A glutamate on a helix of the SprT-like domain-containing protein from Hoylesella nanceiensis stands out in this target site, offering a negative charge and a backbone to hydrogen-bond with, right beside a patch of aromatic and aliphatic side chains. Our binder is a nanobody (VHH). All structures and binding outcomes here are computed, not measured.

Target sequence: MTVNIEWIAQQFELFNALYFDKVLPTPLFLVSKTKTKLGWFVHKKRFTFRGFRSYDYKIGMSTHYQFTERQAKNILLHEMIHFYIAFKNIKDKSAHGPVFKRLMNQFNNEFGWELTVSVNTKDYKTNETASSAKAKKIKERLILAIE

Starting nanobody: QVQLVESGGGLVQAGDSLRLSCAASGRTIGILAMAWFRQAPGKEREFVAAIKSILRSTYYADSVRGRFTISKDNAKNTVNLRMNSLKSEDTAIYYCAAMLPSSDVDLDLPENYNYWGQGTQVTVSS

The predicted pose of the binder on its target:
């Protein structure tokens, strides 16, 4: 499948309700034809014109790949763990530190998800020509999309 | 396909402590939450406590908050209910239950739970 905003938003709401106690606010959803990231999470603290603080939360996914539904769900869950850690202001030693790994292990052990810190995209199908796909495979062995 | 077995029930005096255990076996992958319910004679089954598989969020009925503690043992697929400061009104059959994902995930509703144990009797004498 090639992901789109509607699918990401629907799947986010389901996962938020099932796993995150509905505590996550709806982020801005993005798609991009990026070859270097499968998914990403961005958060920024903003001050408005009148001094009120707000948080901008974004979740993005690549449309360059033809994911299985399970692959797409795993990528989204990975980004939602980052979102939860940021939203709850939980300190971790790194982006994929002990807190992230503990949550990742809960999803894998309790629900049989296949979350990982990094992903090898060697066997992933893409939405590009065969010559471009060959060049991308070489590049992706060096770069995994983690935010 | 999930089997739940409660243990640890018995006769105790008011003010005592008791620990209940619920061992889950079979196809336990995908359990969203585990909970304890209880049923006193002549009363409807009531919610006691629940713990979710992700985040380990805990929830308690008002009547037991501060006295009872639910916890999960990661290695054993076992959920425990530690009951302190027991009262005669805590006398009931205690049931372990497990919830699968669905469109309604209210933890205090017995109808949302897919698997049930046979129960263990707790009797608190004055």
């Amino acid at each position: 499948m090639t992901v789109n905003i509607e699918w990401i938003a629907q799947q986010f709401e389901l996962f938020n309700a099932l796993y995150f106690d509905k505590v996550l606010p709806t982020p801005l959803f993005l798609v991009s034809k990026t070859k270097t990231k499968l998914g990403w999470f961005v958060h920024k603290k903003r001050f408005t014109f009148r001094g009120f603080r707000s948080y901008d939360y974004k979740i993005g996914m690549s449309t360059h790949y033809q994911f299985t539904e399970r692959q797409a769900k795993n990528i989204l869950l990975h980004e939602m763990i980052h979102f939860y850690i940021a939203f709850k202001n939980i300190k971790d030693k790194s982006a994929h530190g002990p807190v992230f790994k503990r949550l990742m292990n809960q999803f894998n052990n309790e629900f049989g998800w296949e979350l990982t810190v990094s992903v090898n995209t060697k066997d992933y199908k893409t939405n590009e020509t065969a010559s471009s796909a060959k060049a991308k495979k070489i590049k992706e062995r060096l770069i995994l999309a983690i935010e | 396909q999930v089997q739940l077995v409660e243990s640890g029930g018995g006769l105790v005096q008011a003010g005592d402590s008791l620990r209940l255990s619920c061992a889950a076996s079979g196809r336990t992958i995908g359990i969203l939450a585990m909970a304890w319910f209880r049923q006193a004679p002549g009363k409807e089954r009531e919610f006691v406590a629940a713990i979710k598989s992700i985040l380990r969020s805990t929830y308690y009925a008002d009547s037991v908050r501060g006295r009872f503690t639910i916890s999960k043992d990661n290695a054993k697929n076992t959920v425990n209910l530690r009951m302190n400061s027991l009262k005669s009104e805590d006398t009931a059959i205690y049931y372990c239950a497990a919830m699968l994902p669905s469109s309604d995930v209210d933890l205090d509703l017995p109808e949302n739970y897919n698997y049930w144990g046979q129960g263990t009797q707790v009797t608190v004498s004055s």

Numbering runs sequentially along each chain, without an antibody scheme. The glutamate is target E110. At the start, it forms salt bridges with binder R56 and K72 and a backbone hydrogen bond with G30. The nanobody's CDR1 and CDR2 loops cover the neighboring hydrophobic patch, while its K52 pairs with target D21.

All substitutions are in the binder. Each mutant is compared with the parent sequence, the best design so far.

## Mutant 1

Problem: If the binder carried I54→V and V105→L, would its binding get stronger?

Solution: Yes, it is predicted to. In CDR2, V54 gives up packing on target Y19 and Q106, keeps F107 and F111, and gains backbone hydrogen bonds to Q106 and E110. In CDR3, L105 rests on target A17 and L18, which the shorter valine only grazed. Either change could be responsible. This mutant becomes the parent sequence.

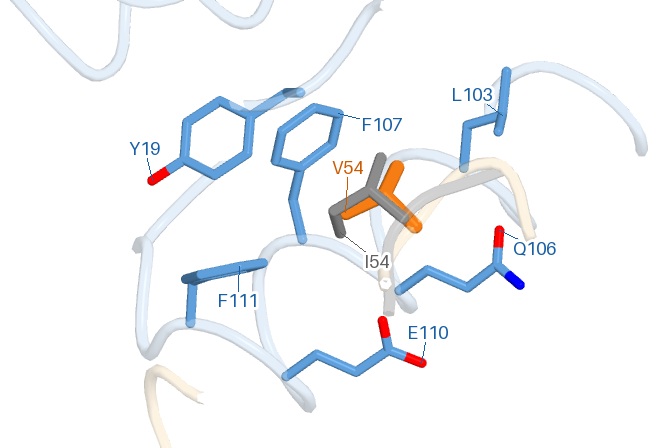
I54→V near target Y19, Q106, F107 and F111, with the old side chain gray, the new one orange and target residues blue. Each close-up shows one of several predicted models, with close polar atoms joined by dashes; some don't hold up in repeat predictions, and the text doesn't count them.

## Mutant 2

Problem: Should L32→F, S53→A and V54→L go into the affinity-maturation round?

Solution: No; they seem to undermine predicted binding severely. In the parent, L32 lies against target L18, S53 against F111, and V54 against F107 and F111. The mutant has no reliable pose, so crowding by the larger side chains is only a guess.

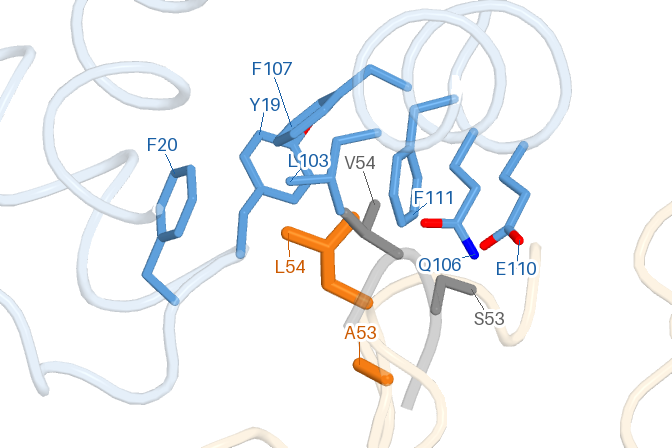
V54→L and S53→A near target Y19, F107, E110 and F111.

## Mutant 3

Problem: Is the interaction likely to be reinforced by K52→R and S53→A?

Solution: No, it is predicted to stay about the same. R52 keeps the salt bridge to target D21 and adds hydrogen bonds to the backbone of A17 and L18, but binder Y59 loses its bond to D21, perhaps offsetting the gain. A53 meets target F111 as serine did. The parent stays.

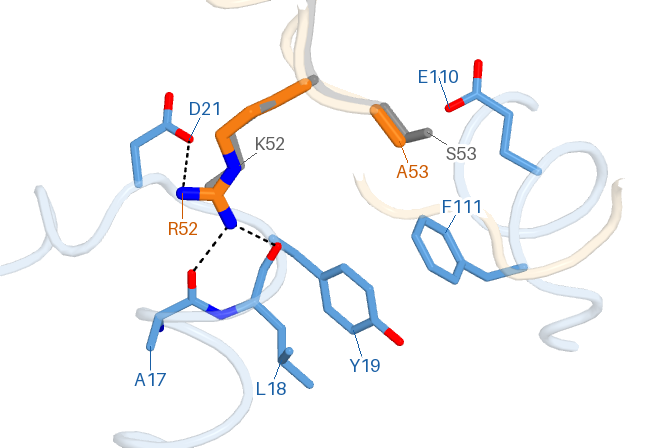
K52→R and S53→A near target A17, L18, D21 and F111.

## Mutant 4

Problem: With G30→A and L55→F, would the nanobody bind more strongly?

Solution: No, predicted binding weakens sharply, with no trustworthy pose. The parent's G30 bonds backbone to backbone with target E110, and L55 nestles against target F20 and Y84. Either spot may be unable to accommodate extra bulk.

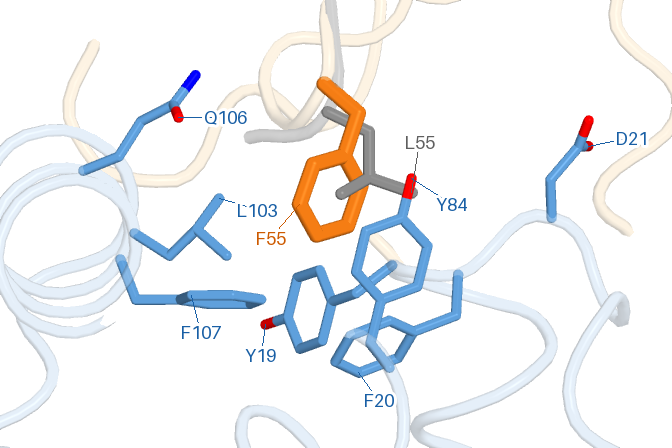
L55→F near target F20, D21 and Y84.

## Mutant 5

Problem: Do G30→L and Y59→R belong in the maturation round?

Solution: No; they seem to damage predicted binding badly. They replace the CDR1 glycine bonded to target E110 and the CDR2 tyrosine bonded to D21. The complex is too uncertain to show which matters more.

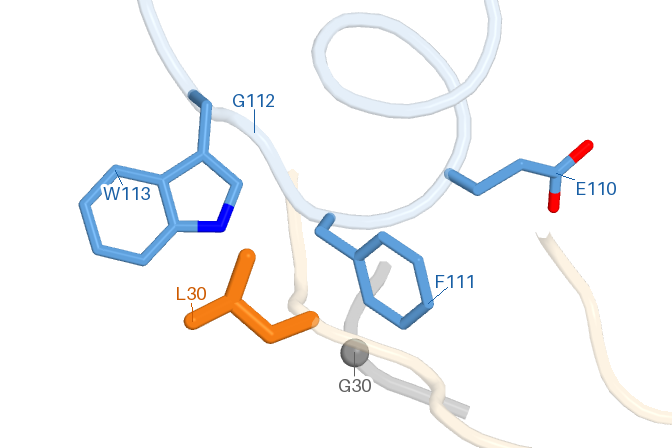
G30→L near target E110, F111 and G112.

## Mutant 6

Problem: Are G30→R and Y59→S likely to reinforce the interaction?

Solution: No, the prediction is much worse. R30 keeps the backbone bond to target E110 and touches F111, but comes close to target R70, where like charges probably repel. S59 loses tyrosine's bond to target D21, and binder V54 loses its backbone bonds to target Q106 and E110.

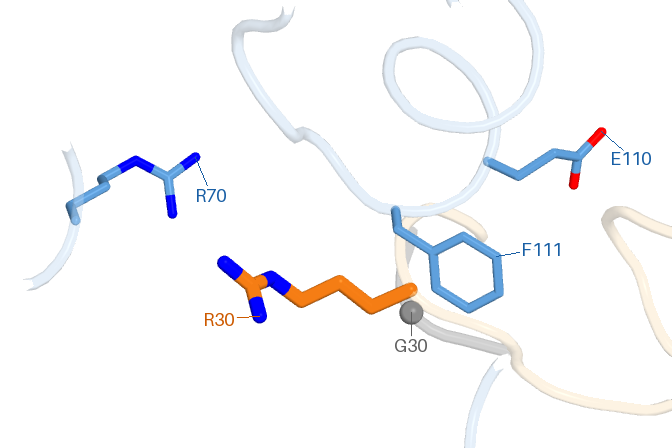
G30→R near target R70, E110 and F111.

## Mutant 7

Problem: If the binder carried G30→A and L32→N, would it hold more tightly?

Solution: No, it is expected to hold far more weakly, and no dependable pose emerges. Polar asparagine should be a poor substitute for leucine against target L18. Glycine, meanwhile, allows backbone shapes that other residues resist, which may matter beside target E110.

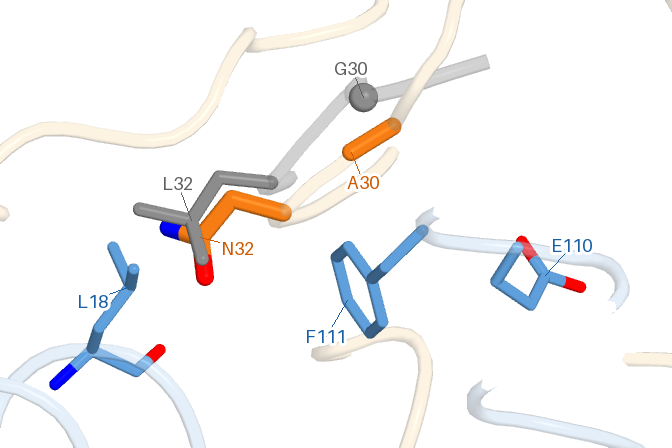
G30→A and L32→N near target L18, E110 and F111.

## Mutant 8

Problem: Should T28→Y, G30→R and V54→Q go forward?

Solution: No; predicted binding suffers greatly, and the placement is unreliable. T28 only brushes target E110, but G30 bonds to it, and V54 covers target F107 and F111, rings that probably suit a polar amide poorly. Every G30 replacement has fared badly, though always alongside other substitutions.

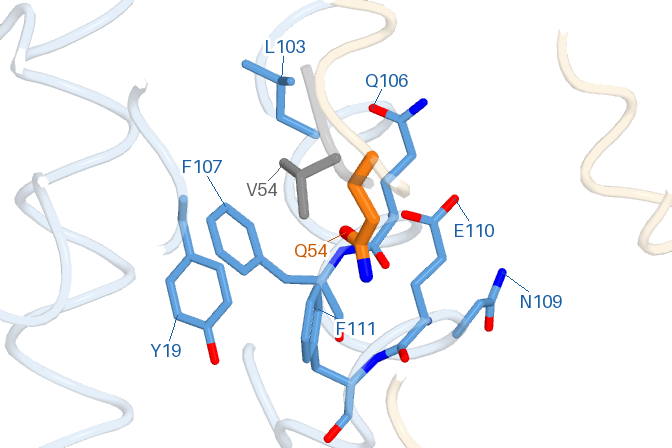
V54→Q near target Q106, F107 and F111, with the mutant laid onto the parent's pose.

## Mutant 9

Problem: Is the interface likely to be reinforced by I29→F, L55→A and P101→N?

Solution: No, it is predicted to be heavily undermined. F29 keeps target E110 but loses F111, and the short A55 keeps F20 but loses Y84. N101 drops proline's faint contact with target L18 and F111. Binder V54 also loses its backbone bonds. Thinner hydrophobic packing is a plausible cause, despite some new contacts elsewhere.

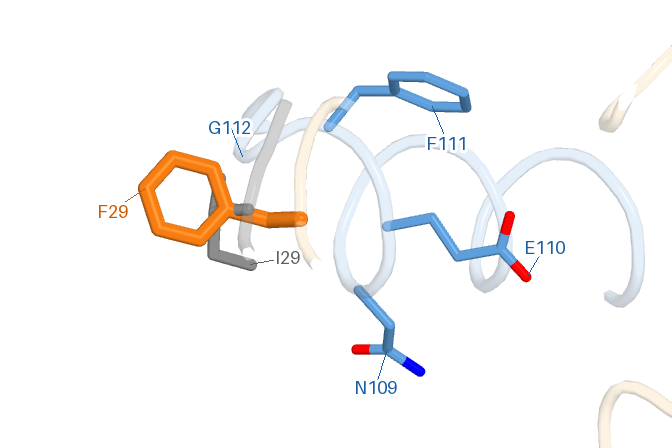
I29→F near target N109, E110 and F111.

## Mutant 10

Problem: Would L105→E and N112→T make binding stronger?

Solution: No, modelled binding becomes far weaker, without a credible pose. Binder N112 has no lasting target contact, whereas L105 covers target A17 and L18. Placing a charge against those nonpolar side chains is the likelier problem.

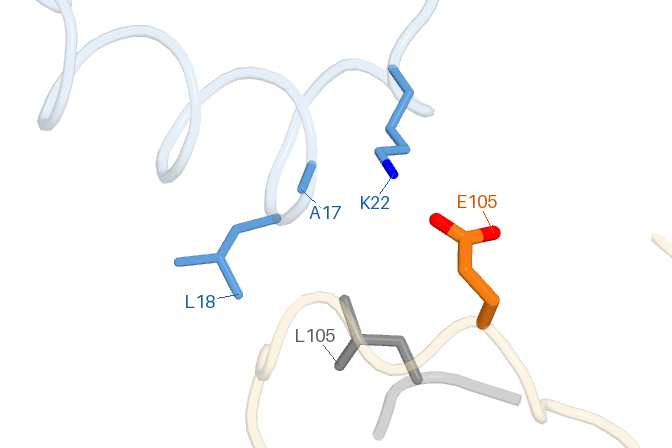
L105→E near target A17, L18 and K22, with the mutant laid onto the parent's pose.

## Mutant 11

Problem: Should L55→V and R56→H enter the maturation round?

Solution: No; they seem to cut predicted binding steeply. V55 still touches target F20 and Y84, though it is smaller than leucine. H56 makes a hydrogen bond to target E110 in place of arginine's salt bridge. Histidine is mostly neutral, so the lost charge pairing may be costly.

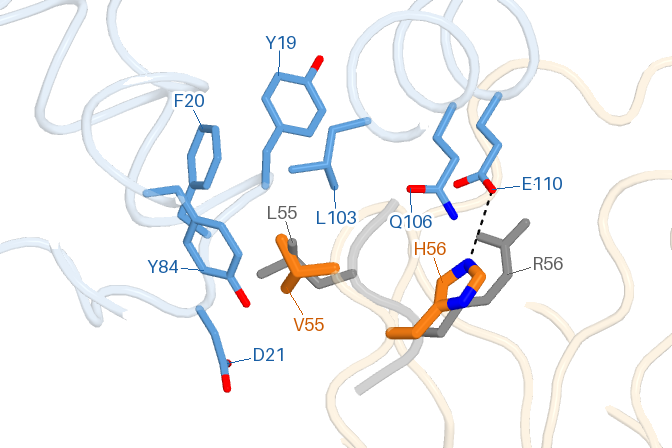
L55→V and R56→H near target F20, Y84 and E110.

## Mutant 12

Problem: Is the interaction likely to be reinforced by K52→R, V54→I and D106→I?

Solution: Yes, the prediction improves. R52 again pairs with target D21 and bonds to the backbone of A17 and L18, while binder Y59 loses its D21 bond. I54 regains packing on target Y19 and Q106 and keeps valine's backbone bonds. Binder position 106 has no steady contact before or after. Fuller packing at 54 may help, but no substitution is isolated. All three enter the parent sequence.

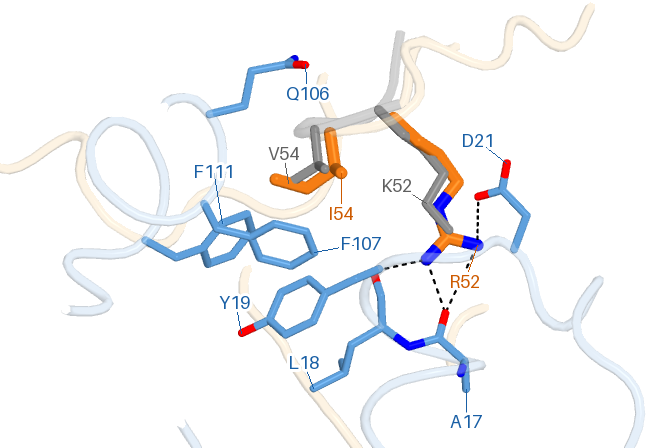
V54→I and K52→R near target L18, Y19, D21, F107 and F111.

## Mutant 13

Problem: If the binder carried I29→M and Y59→E, would its binding get stronger?

Solution: No, it is predicted to weaken greatly. M29 adds target N109 to its E110 and F111 contacts, but E59 loses tyrosine's light touch on target D21, whose charge may repel it. Binder R52 also loses its bonds to the target backbone, and I54 its bond to target Q106.

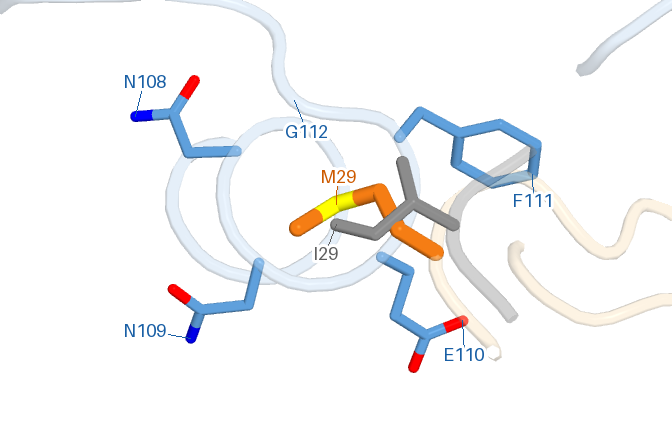
I29→M near target N109, E110 and F111.

## Mutant 14

Problem: Do S53→A and P101→A merit a place in the maturation round?

Solution: Yes; they seem to boost predicted binding. A53 sits on target F111 as serine did, A101 gives up proline's contact with target L18, and binder L32 now reaches F111. Small nonpolar residues may let the loops settle more closely, but the contacts explain the gain only partly. Both join the parent sequence.

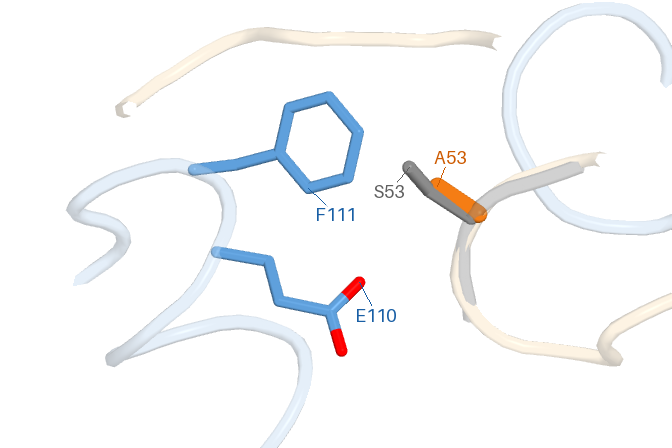
S53→A near target E110 and F111.

## Mutant 15

Problem: Are I54→W, L55→K and L105→R likely to strengthen the interaction?

Solution: No, the prediction deteriorates drastically and gives no convincing pose. Tryptophan may be too large for isoleucine's place among target Y19, F107 and F111. The other substitutions bring charges to where leucines cover target F20 and Y84, and A17 and L18.

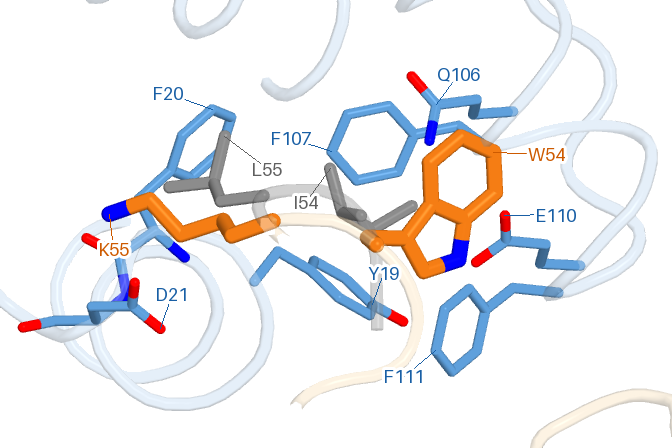
I54→W and L55→K near target Y19, F20, F107 and F111, with the mutant laid onto the parent's pose.

## Mutant 16

Problem: With I54→N and R56→N, would the binder hold more tightly?

Solution: No, predicted binding weakens, and the nanobody adopts a different pose. N54 leaves the aromatic patch and merely skims target D21, while N56 loses the salt bridge to E110 and finds no stable partner. The original residues probably help anchor CDR2.

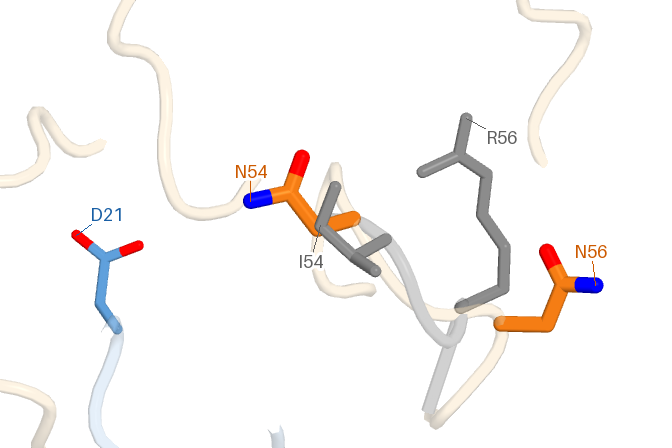
I54→N and R56→N with target D21, showing the parent laid onto the new pose.

## Mutant 17

Problem: Should I31→D and A53→G go forward?

Solution: No; they seem to erode predicted binding severely, leaving the pose unresolved. I31 lies at the fringe of target E110 and F111, where aspartate could be repelled by the glutamate. Glycine at 53 removes the methyl group resting on F111 and may loosen the loop.

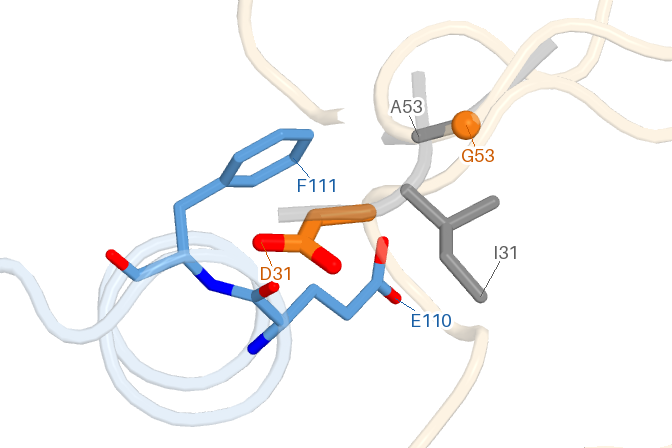
A53→G and I31→D near target E110 and F111, with the mutant laid onto the parent's pose.

## Mutant 18

Problem: Is the interaction likely to be reinforced by A53→S and L55→M?

Solution: No, it is predicted to be undermined. S53 still meets target F111. M55 keeps target F20 and Y84 and adds D21, while binder R52 stops packing on D21. Such small shifts do not clearly explain the decline, and the parent stays.

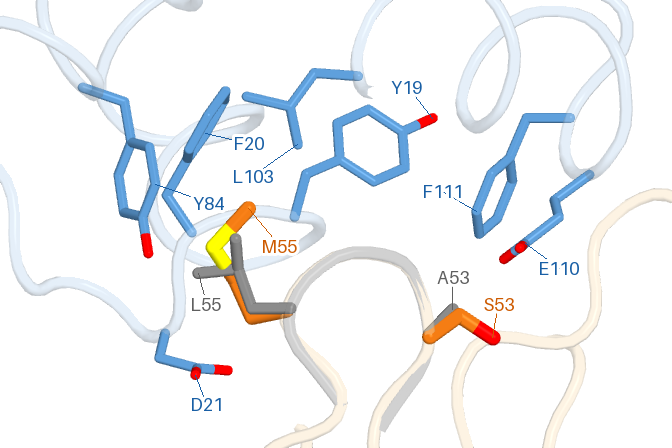
L55→M and A53→S near target F20, D21, Y84 and F111.

## What the target wants

Mutant 14 is the best design, with a confidently modelled interface and far better predicted binding than the start. It carries K52→R, S53→A, P101→A, V105→L and D106→I, with position 54 back at isoleucine.

Final sequence: QVQLVESGGGLVQAGDSLRLSCAASGRTIGILAMAWFRQAPGKEREFVAAIRAILRSTYYADSVRGRFTISKDNAKNTVNLRMNSLKSEDTAIYYCAAMLASSDLILDLPENYNYWGQGTQVTVSS

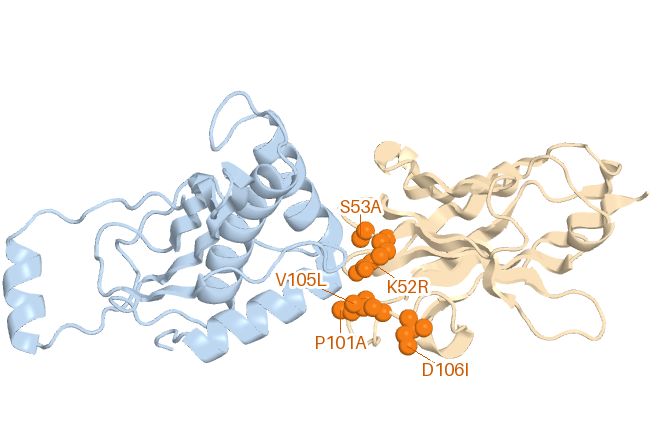
The final complex, with the target pale blue, the binder pale orange and side chains that differ from the start as orange spheres.

The predictions favor a core of fitted aliphatic side chains. Binder I54, or valine, covers target F107 and F111; L55 covers F20 and Y84; and L105 covers A17 and L18. Binder I29, L32 and the small A53 surround target F111.

Around this core, they favor positive residues facing the target's acids: arginine or lysine at 52 for D21, which binder S57 also hydrogen-bonds, and arginine at 56 for E110. Glycine is preferred at 30, where the backbone meets E110.

They disfavor bulky, polar or charged replacements in the core, acids near target D21 or E110, and a positive charge near target R70. Because the substitutions always come in combinations, each single-position preference remains an inference.